Researcher: The target is a bacterial tetratricopeptide repeat protein: MAEQKKTRRQTLEELVAKKPDDAFSRYGLAMECMNSGDPSAADQHFRALLERNADYVPAYLMYGQLLARESRTSEAKRILSSGMAAAAKKGDQHARSEMETLLNELS

The starting nanobody, numbered sequentially along its chain, is: QLQLVESGGGLVQAGGSMRLSCAASGFTQIAEMGWHRQAPGKQRELVAKIFFGIIDYDDSVKGRFTISRDNTKNTVYLQMNSLKVEDTAVYYCAAVILGSGGWQTYWGQGTQVTVSS

A model of the two together, with the target as the first chain:
């Protein structure tokens, strides 16, 4: 059925198709798209991830970084602010601080 | 802080069996755990990995080696059966995580496996 040459991205696409609401596999796919130079696909997957899993704190920082790299600074600030709120709800002070640092750098 | 602790290497006769273990400590989600090996004078090469639960083996070890992961404690195992002299190498545990800067790979210090005829 599958060859050993299946890419990391292809594997993650299949996993996400099987379990579209799973945060970790979709986060992996968004990150793989971003790291392989497909920011449009990364954007779509980060957005879908957070729409389905608003409490998935790691994605806010990474999506904010993507938006900043794409010169979408106002959107990056909004995503980072939302991520700080999500981190605060979970008591994740480290993640909140990381996002605050990036937010300040964009100002 | 990710730490990989390998165990189980040593000397074994051809045709024999050996089991390697690698325990990862830390609280981040691990996307991939696996084993690579490096024979003298050769480049490090993949042996087996588990990526988001999907298992992949190098062709040279299929049917002889089995990788597994303990779901409760971030520990990966490599059961090596029907060992050949060609399997002699330093075996490295690898773990891949999604960090704030993207994919990050961590390596163990390696454990020697020596297969004698």
């Amino acid at each position: 059925m599958a060859e050993q040459k299946k890419t990391r991205r292809q594997t993650l696409e299949e996993l996400v198709a099987k379990k579209p609401d799973d945060a970790f596999s979709r986060y992996g796919l968004a990150m793989e798209c971003m790291n392989s130079g497909d920011p449009s696909a990364a954007d779509q997957h980060f957005r879908a991830l957070l729409e389905r899993n608003a409490d998935y704190v790691p994605a806010y920082l990474m999506y904010g970084q993507l938006l900043a790299r794409e010169s979408r600074t106002s959107e990056a600030k909004r995503i980072l602010s939302s991520g700080m709120a999500a981190a605060a709800k979970k008591g994740d002070q480290h993640a909140r601080s990381e996002m605050e640092t990036l937010l300040n750098e964009l100002s | 802080q990710l730490q990989l602790v390998e165990s189980g290497g040593g000397l074994v006769q051809a045709g024999g069996s050996m089991r390697l273990s690698c325990a990862a400590s830390g609280f981040t989600q691990i996307a991939e755990m696996g084993w690579h090996r490096q024979a003298p004078g050769k480049q490090r090469e993949l042996v087996a990995k588990i990526f988001f639960g999907i298992i992949d083996y190098d062709d040279s070890v299929k049917g002889r080696f089995t990788i597994s992961r303990d779901n409760t404690k971030n520990t990966v195992y490599l059961q090596m059966n029907s060992l050949k002299v060609e399997d002699t190498a330093v075996y490295y545990c690898a773990a891949v995580i999604l960090g704030s800067g993207g994919w990050q790979t961590y390596w163990g210090q390696g454990t020697q496996v020596t297969v004698s005829s």

Modeller: Every structure and binding outcome here is a prediction, not a measurement.

Researcher: What does Asp56→Asn + Gly102→Leu do to the binder?

Modeller: It ranks worse than the start, which stays. Position 56 has no stable contact either way. Gly102 grazes target Met31, Asn35 and Met62, whereas leucine reaches only Asn35. The binder's Gly101 gains a backbone hydrogen bond to that asparagine, so the contacts give no clear explanation.

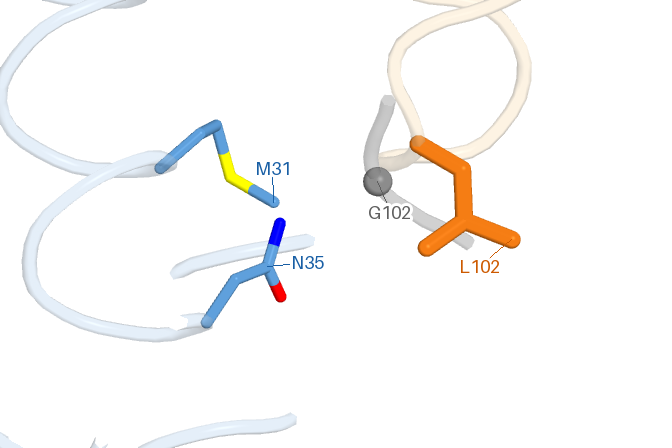
Gly102→Leu near target Met31 and Asn35, with the old side chain gray, the new one orange and target residues blue. Throughout, dashed lines are the polar contacts of just the one model drawn; a bond that most other predictions lack is treated as absent in the text.

Researcher: And Gln29→His + Gln104→Lys?

Modeller: Predicted binding is weaker, so the start stays. Histidine still rests against target Phe24 but loses glutamine's hydrogen bond to target Tyr56. That loss may matter, though the edit at 104, which makes no lasting contact, could also contribute.

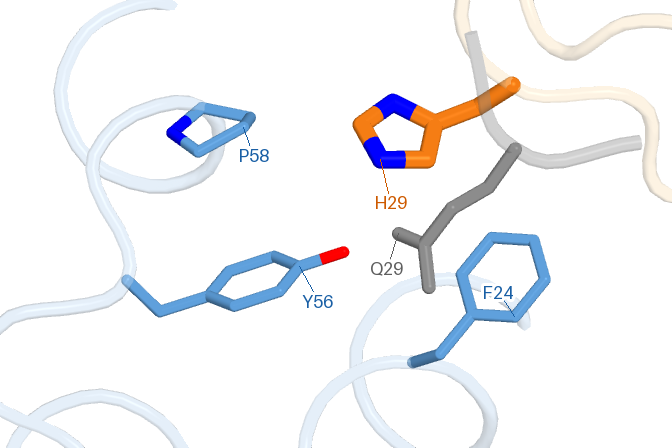
Gln29→His beside target Phe24, Tyr56 and Pro58.

Researcher: How about Ser100→Pro + Gly101→Ser, in CDR3?

Modeller: The calculation favors it, making it the best design so far. Both positions only brush the target before and after, their contacts shifting toward its Asn35, while binder Trp103 gains packing against target Leu12. Proline and the loss of glycine may stiffen the loop, but their effects cannot be separated.

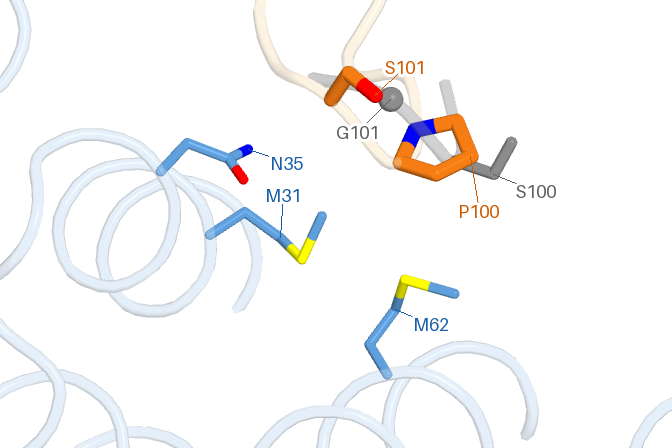
Ser100→Pro + Gly101→Ser near target Met31, Asn35 and Met62, with the old binder laid onto the new pose.

Researcher: What does Phe52→His do in CDR2?

Modeller: Predicted affinity is lower, and the edit is dropped. Phenylalanine lies against target Leu12, Leu15, Phe24 and Ser25; histidine keeps all but Ser25. Its more polar ring probably suits this largely hydrophobic patch less well.

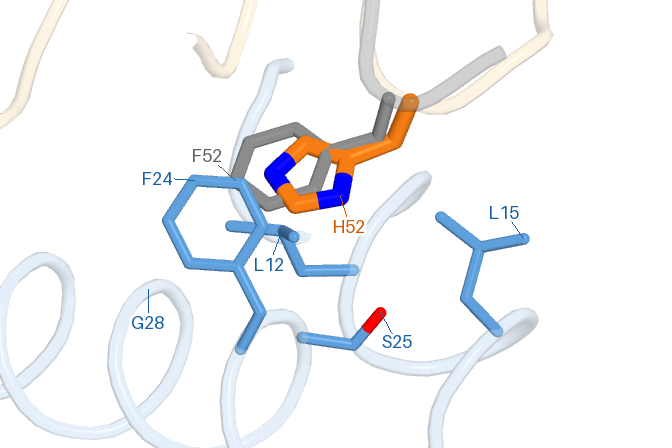
Phe52→His among target Leu12, Leu15, Phe24 and Ser25.

Researcher: And Phe52→Arg + Trp103→Phe?

Modeller: The design ranks worse and is set aside. Arginine forms a salt bridge with target Asp22 but leaves Leu12 and Ser25. Phenylalanine at 103 still packs, yet cannot donate tryptophan's hydrogen bond to target Glu32. Salt bridges to target Arg8 and Lys5 also disappear, as does the hydrogen bond to Tyr56.

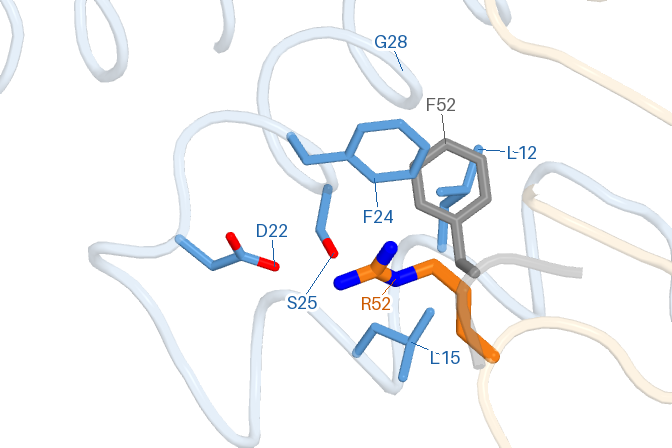
Phe52→Arg with target Leu12, Leu15, Asp22 and Phe24.

Researcher: What about Asp56→Glu + Pro100→Leu?

Modeller: The calculation disfavors it, so neither is kept. In the best design so far, binder Asp56 forms a salt bridge with target Lys5, which the longer glutamate loses. Leucine packs against target Met62, but may sacrifice rigidity that proline supplies.

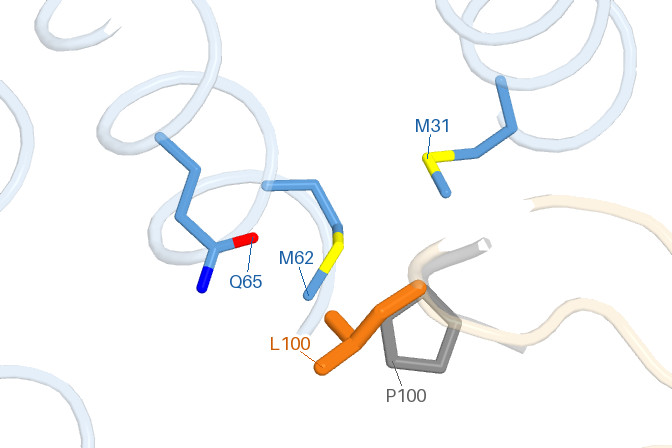
Pro100→Leu near target Met31, Met62 and Gln65.

Researcher: How does Ile30→Val + Glu32→Leu fare in CDR1?

Modeller: It ranks far worse and is discarded. Binder Ile30 only skims target Phe24, while binder Glu32 forms a salt bridge with target Arg8. Removing that charge is the likelier cause, but the variant has no reliable pose to inspect.

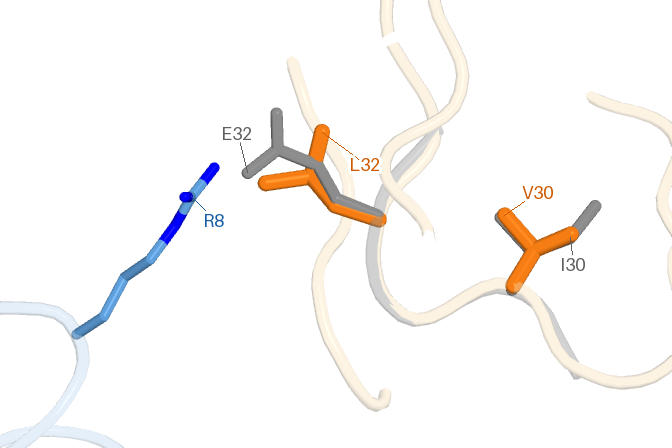
Ile30→Val + Glu32→Leu near target Arg8, with the variant laid onto the earlier design's pose.

Researcher: And Trp103→Ile?

Modeller: Predicted binding is much weaker, so tryptophan stays. It packs against target Arg8 and Leu12 and hydrogen-bonds to target Glu32, whereas isoleucine makes only glancing contacts. Both the broad ring and its NH donor appear useful.

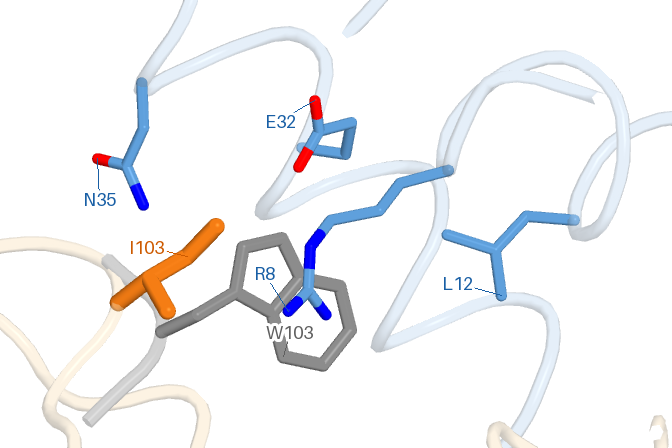
Trp103→Ile with target Arg8, Leu12, Glu32 and Asn35.

Researcher: What does Leu98→Ile do in CDR3?

Modeller: Predicted affinity is higher, and this becomes the best design so far. Isoleucine keeps target Tyr27 and Met31 but loses Gly28, and binder Phe52 loses target Leu15. These contacts do not explain the gain; branching nearer the backbone might steady the loop.

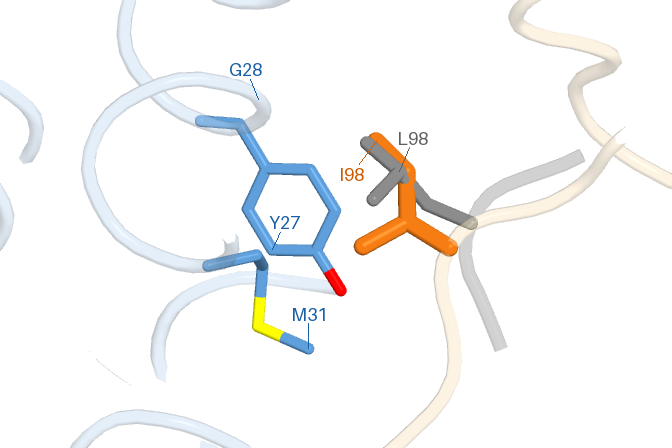
Leu98→Ile against target Tyr27, Gly28 and Met31.

Researcher: And Ile54→Tyr + Ser101→Thr?

Modeller: It ranks better, and both edits carry forward. In CDR2, position 54 switches from target Leu15 to Thr11, while 101 still grazes target Asn35. Binder Phe52 regains target Leu15, and binder Ile98 adds target Phe24 and Gly28. The pair may seat the hydrophobic surface more snugly, though neither edit can be credited alone.

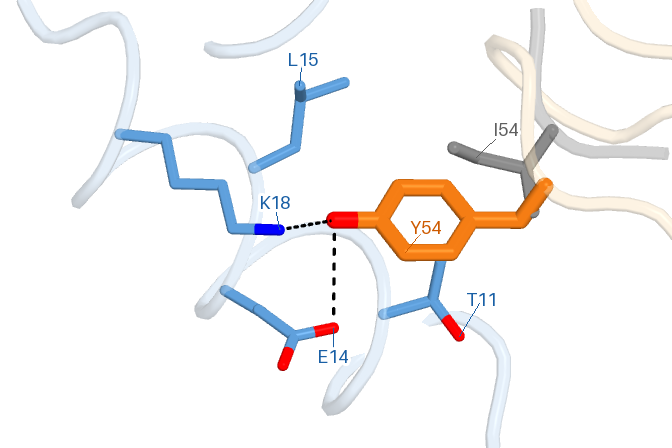
Ile54→Tyr near target Thr11, Glu14, Leu15 and Lys18.

Researcher: How about Tyr54→Val + Gly99→Leu?

Modeller: Predicted binding is weaker than for the best design so far, which stays. Valine contacts target Thr11 and Leu15, and the backbone at 99, previously in slight contact, hydrogen-bonds to target Asn35. However, binder Ile98 loses target Phe24 and Gly28, which may outweigh those additions.

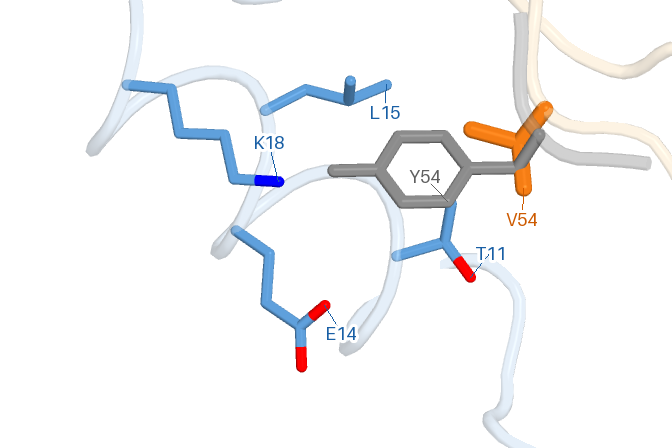
Tyr54→Val near target Thr11, Glu14, Leu15 and Lys18.

Researcher: What happens with Phe51→Thr in CDR2?

Modeller: The calculation strongly disfavors it, and phenylalanine remains. The ring covers target Arg8, Thr11 and Leu12, while threonine holds no stable contact. Binder Glu32 also loses its salt bridge, suggesting that the ring helps position the target's arginine.

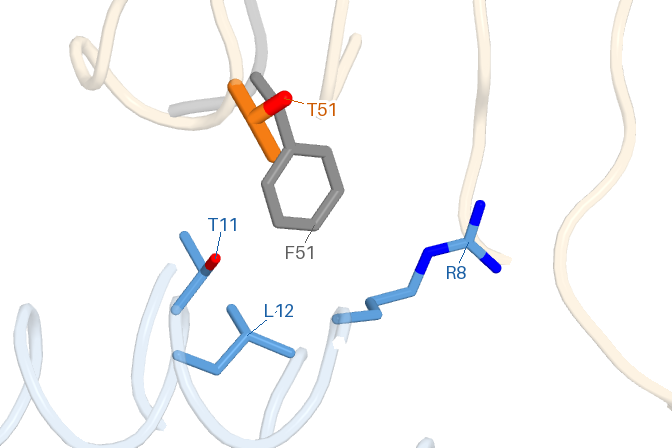
Phe51→Thr beside target Arg8, Thr11 and Leu12.

Researcher: And Glu32→Arg on the binder?

Modeller: Predicted affinity is far lower, so it is dropped. No dependable pose emerges. The edit replaces target Arg8's negative partner with another positive charge, plausibly turning attraction into repulsion.

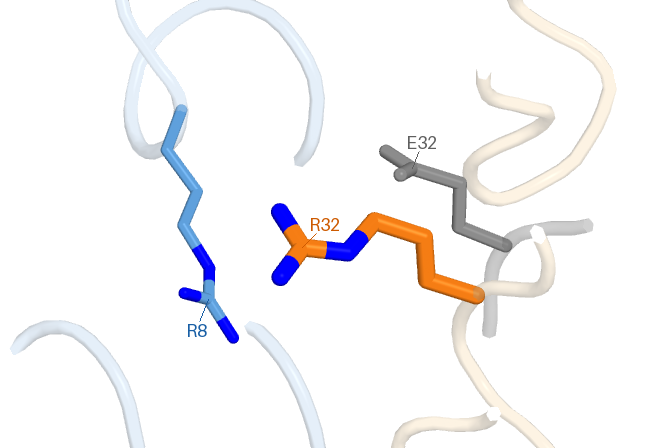
Glu32→Arg beside target Arg8.

Researcher: What about Gln29→Trp + Phe51→Ser?

Modeller: It ranks far worse and is not kept. The binder cannot be placed with confidence. It gives up both the glutamine bonded to target Tyr56 and the ring covering target Arg8, Thr11 and Leu12. The result fits that of threonine at 51, although tryptophan's bulk may contribute.

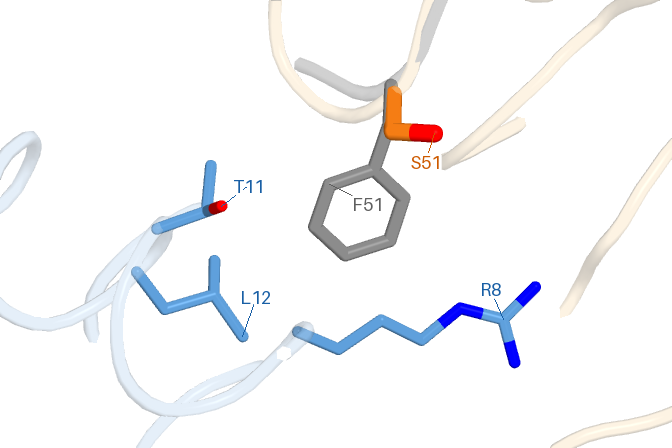
Phe51→Ser near target Arg8, Thr11 and Leu12, with the variant laid onto the earlier design's pose.

Researcher: And Ile98→Phe + Thr101→Leu?

Modeller: Predicted binding is much weaker, and both are dropped. Phenylalanine retains target Phe24, Tyr27 and Gly28 but loses Met31, while 101 still just brushes target Asn35. The ring may fit poorly, but so small a contact change hardly explains so large a decline.

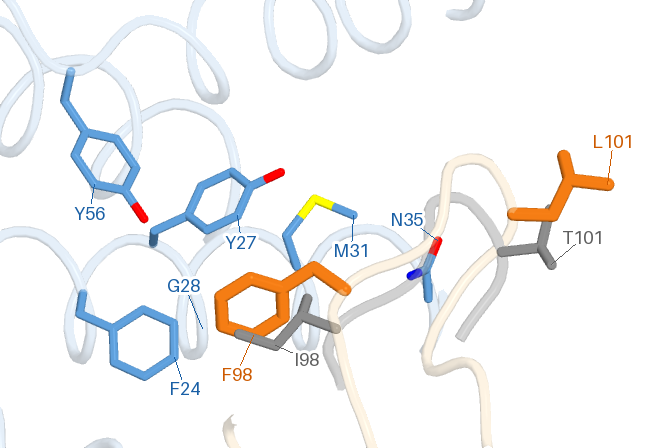
Ile98→Phe + Thr101→Leu with target Phe24, Tyr27, Gly28, Met31 and Asn35.

Researcher: How does the binder's Glu32→Asn fare?

Modeller: It is heavily disfavored by the calculation, so glutamate stays. Neutral asparagine cannot form the salt bridge to target Arg8, and the pose is uncertain. Polarity alone seems insufficient; the position probably needs the negative charge, and perhaps glutamate's reach.

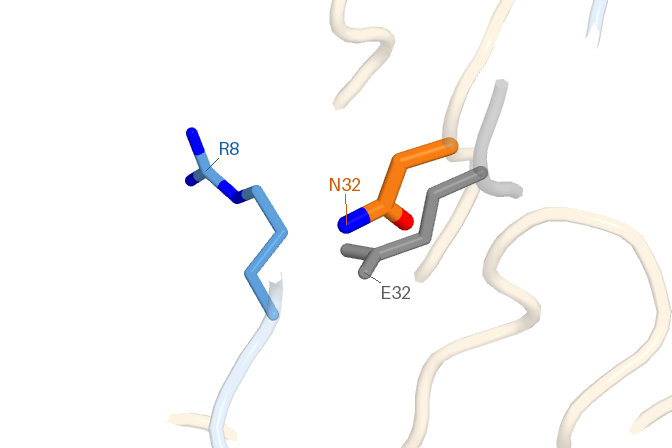
Glu32→Asn beside target Arg8.

Researcher: What about Ala31→Pro + Ile98→Leu?

Modeller: The design ranks far worse and is set aside. Proline packs against target Phe24, which alanine only skims, but leucine loses target Phe24 and Tyr27, and binder Trp103 loses target Leu12. This agrees with the earlier preference for isoleucine, though proline may also distort CDR1.

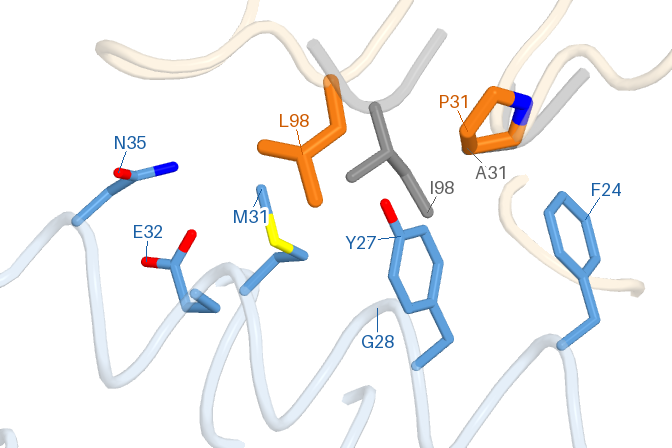
Ala31→Pro + Ile98→Leu with target Phe24, Tyr27, Gly28 and Met31.

Researcher: And Phe52→Leu + Thr101→Ala?

Modeller: Predicted affinity is much lower, so neither is kept. Leucine holds target Leu15 and Phe24 but misses Leu12 and Ser25; alanine, like threonine, grazes target Asn35. Hydrophobicity without the ring's breadth may fall short at 52, though that edit is not isolated.

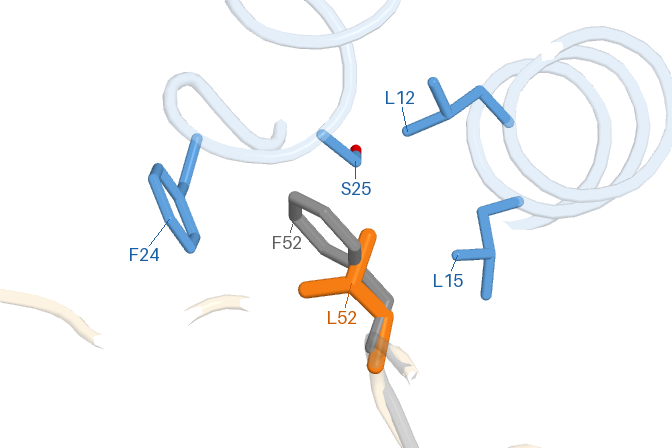
Phe52→Leu among target Leu12, Leu15, Phe24 and Ser25.

Researcher: Which design is best overall?

Modeller: The one carrying Ile54→Tyr + Leu98→Ile + Ser100→Pro + Gly101→Thr. It ranks far better than the start, with a confidently predicted interface: QLQLVESGGGLVQAGGSMRLSCAASGFTQIAEMGWHRQAPGKQRELVAKIFFGYIDYDDSVKGRFTISRDNTKNTVYLQMNSLKVEDTAVYYCAAVIIGPTGWQTYWGQGTQVTVSS

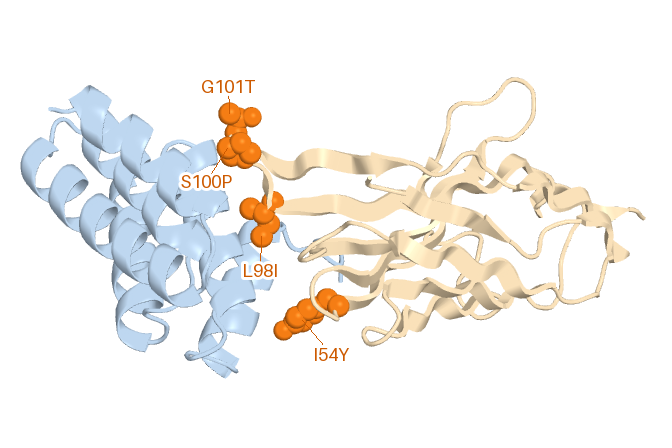
The final complex, with the target pale blue, the binder pale orange and side chains that differ from the start as orange spheres.

Researcher: What does this target want from a binder?

Modeller: The predictions favor surrounding target Arg8 with three binder residues: Glu32 for the salt bridge, Phe51 for aromatic packing, and Trp103, which also hydrogen-bonds to the target's own Glu32. Along the target's hydrophobic helix faces, they favor phenylalanine at 52 and isoleucine at 98.

Around that core, binder Gln29 hydrogen-bonds to target Tyr56, and binder Asp56 pairs with target Lys5. Support for these two, and for the binder's Tyr54, Pro100 and Thr101, comes only from combined edits.

The predictions disfavor removing or reversing the binder's charge at 32, replacing the rings at 51 or 103 with small side chains, and making 52 polar. An added contact is no guarantee of stronger predicted binding, especially when existing packing or salt bridges are lost with it.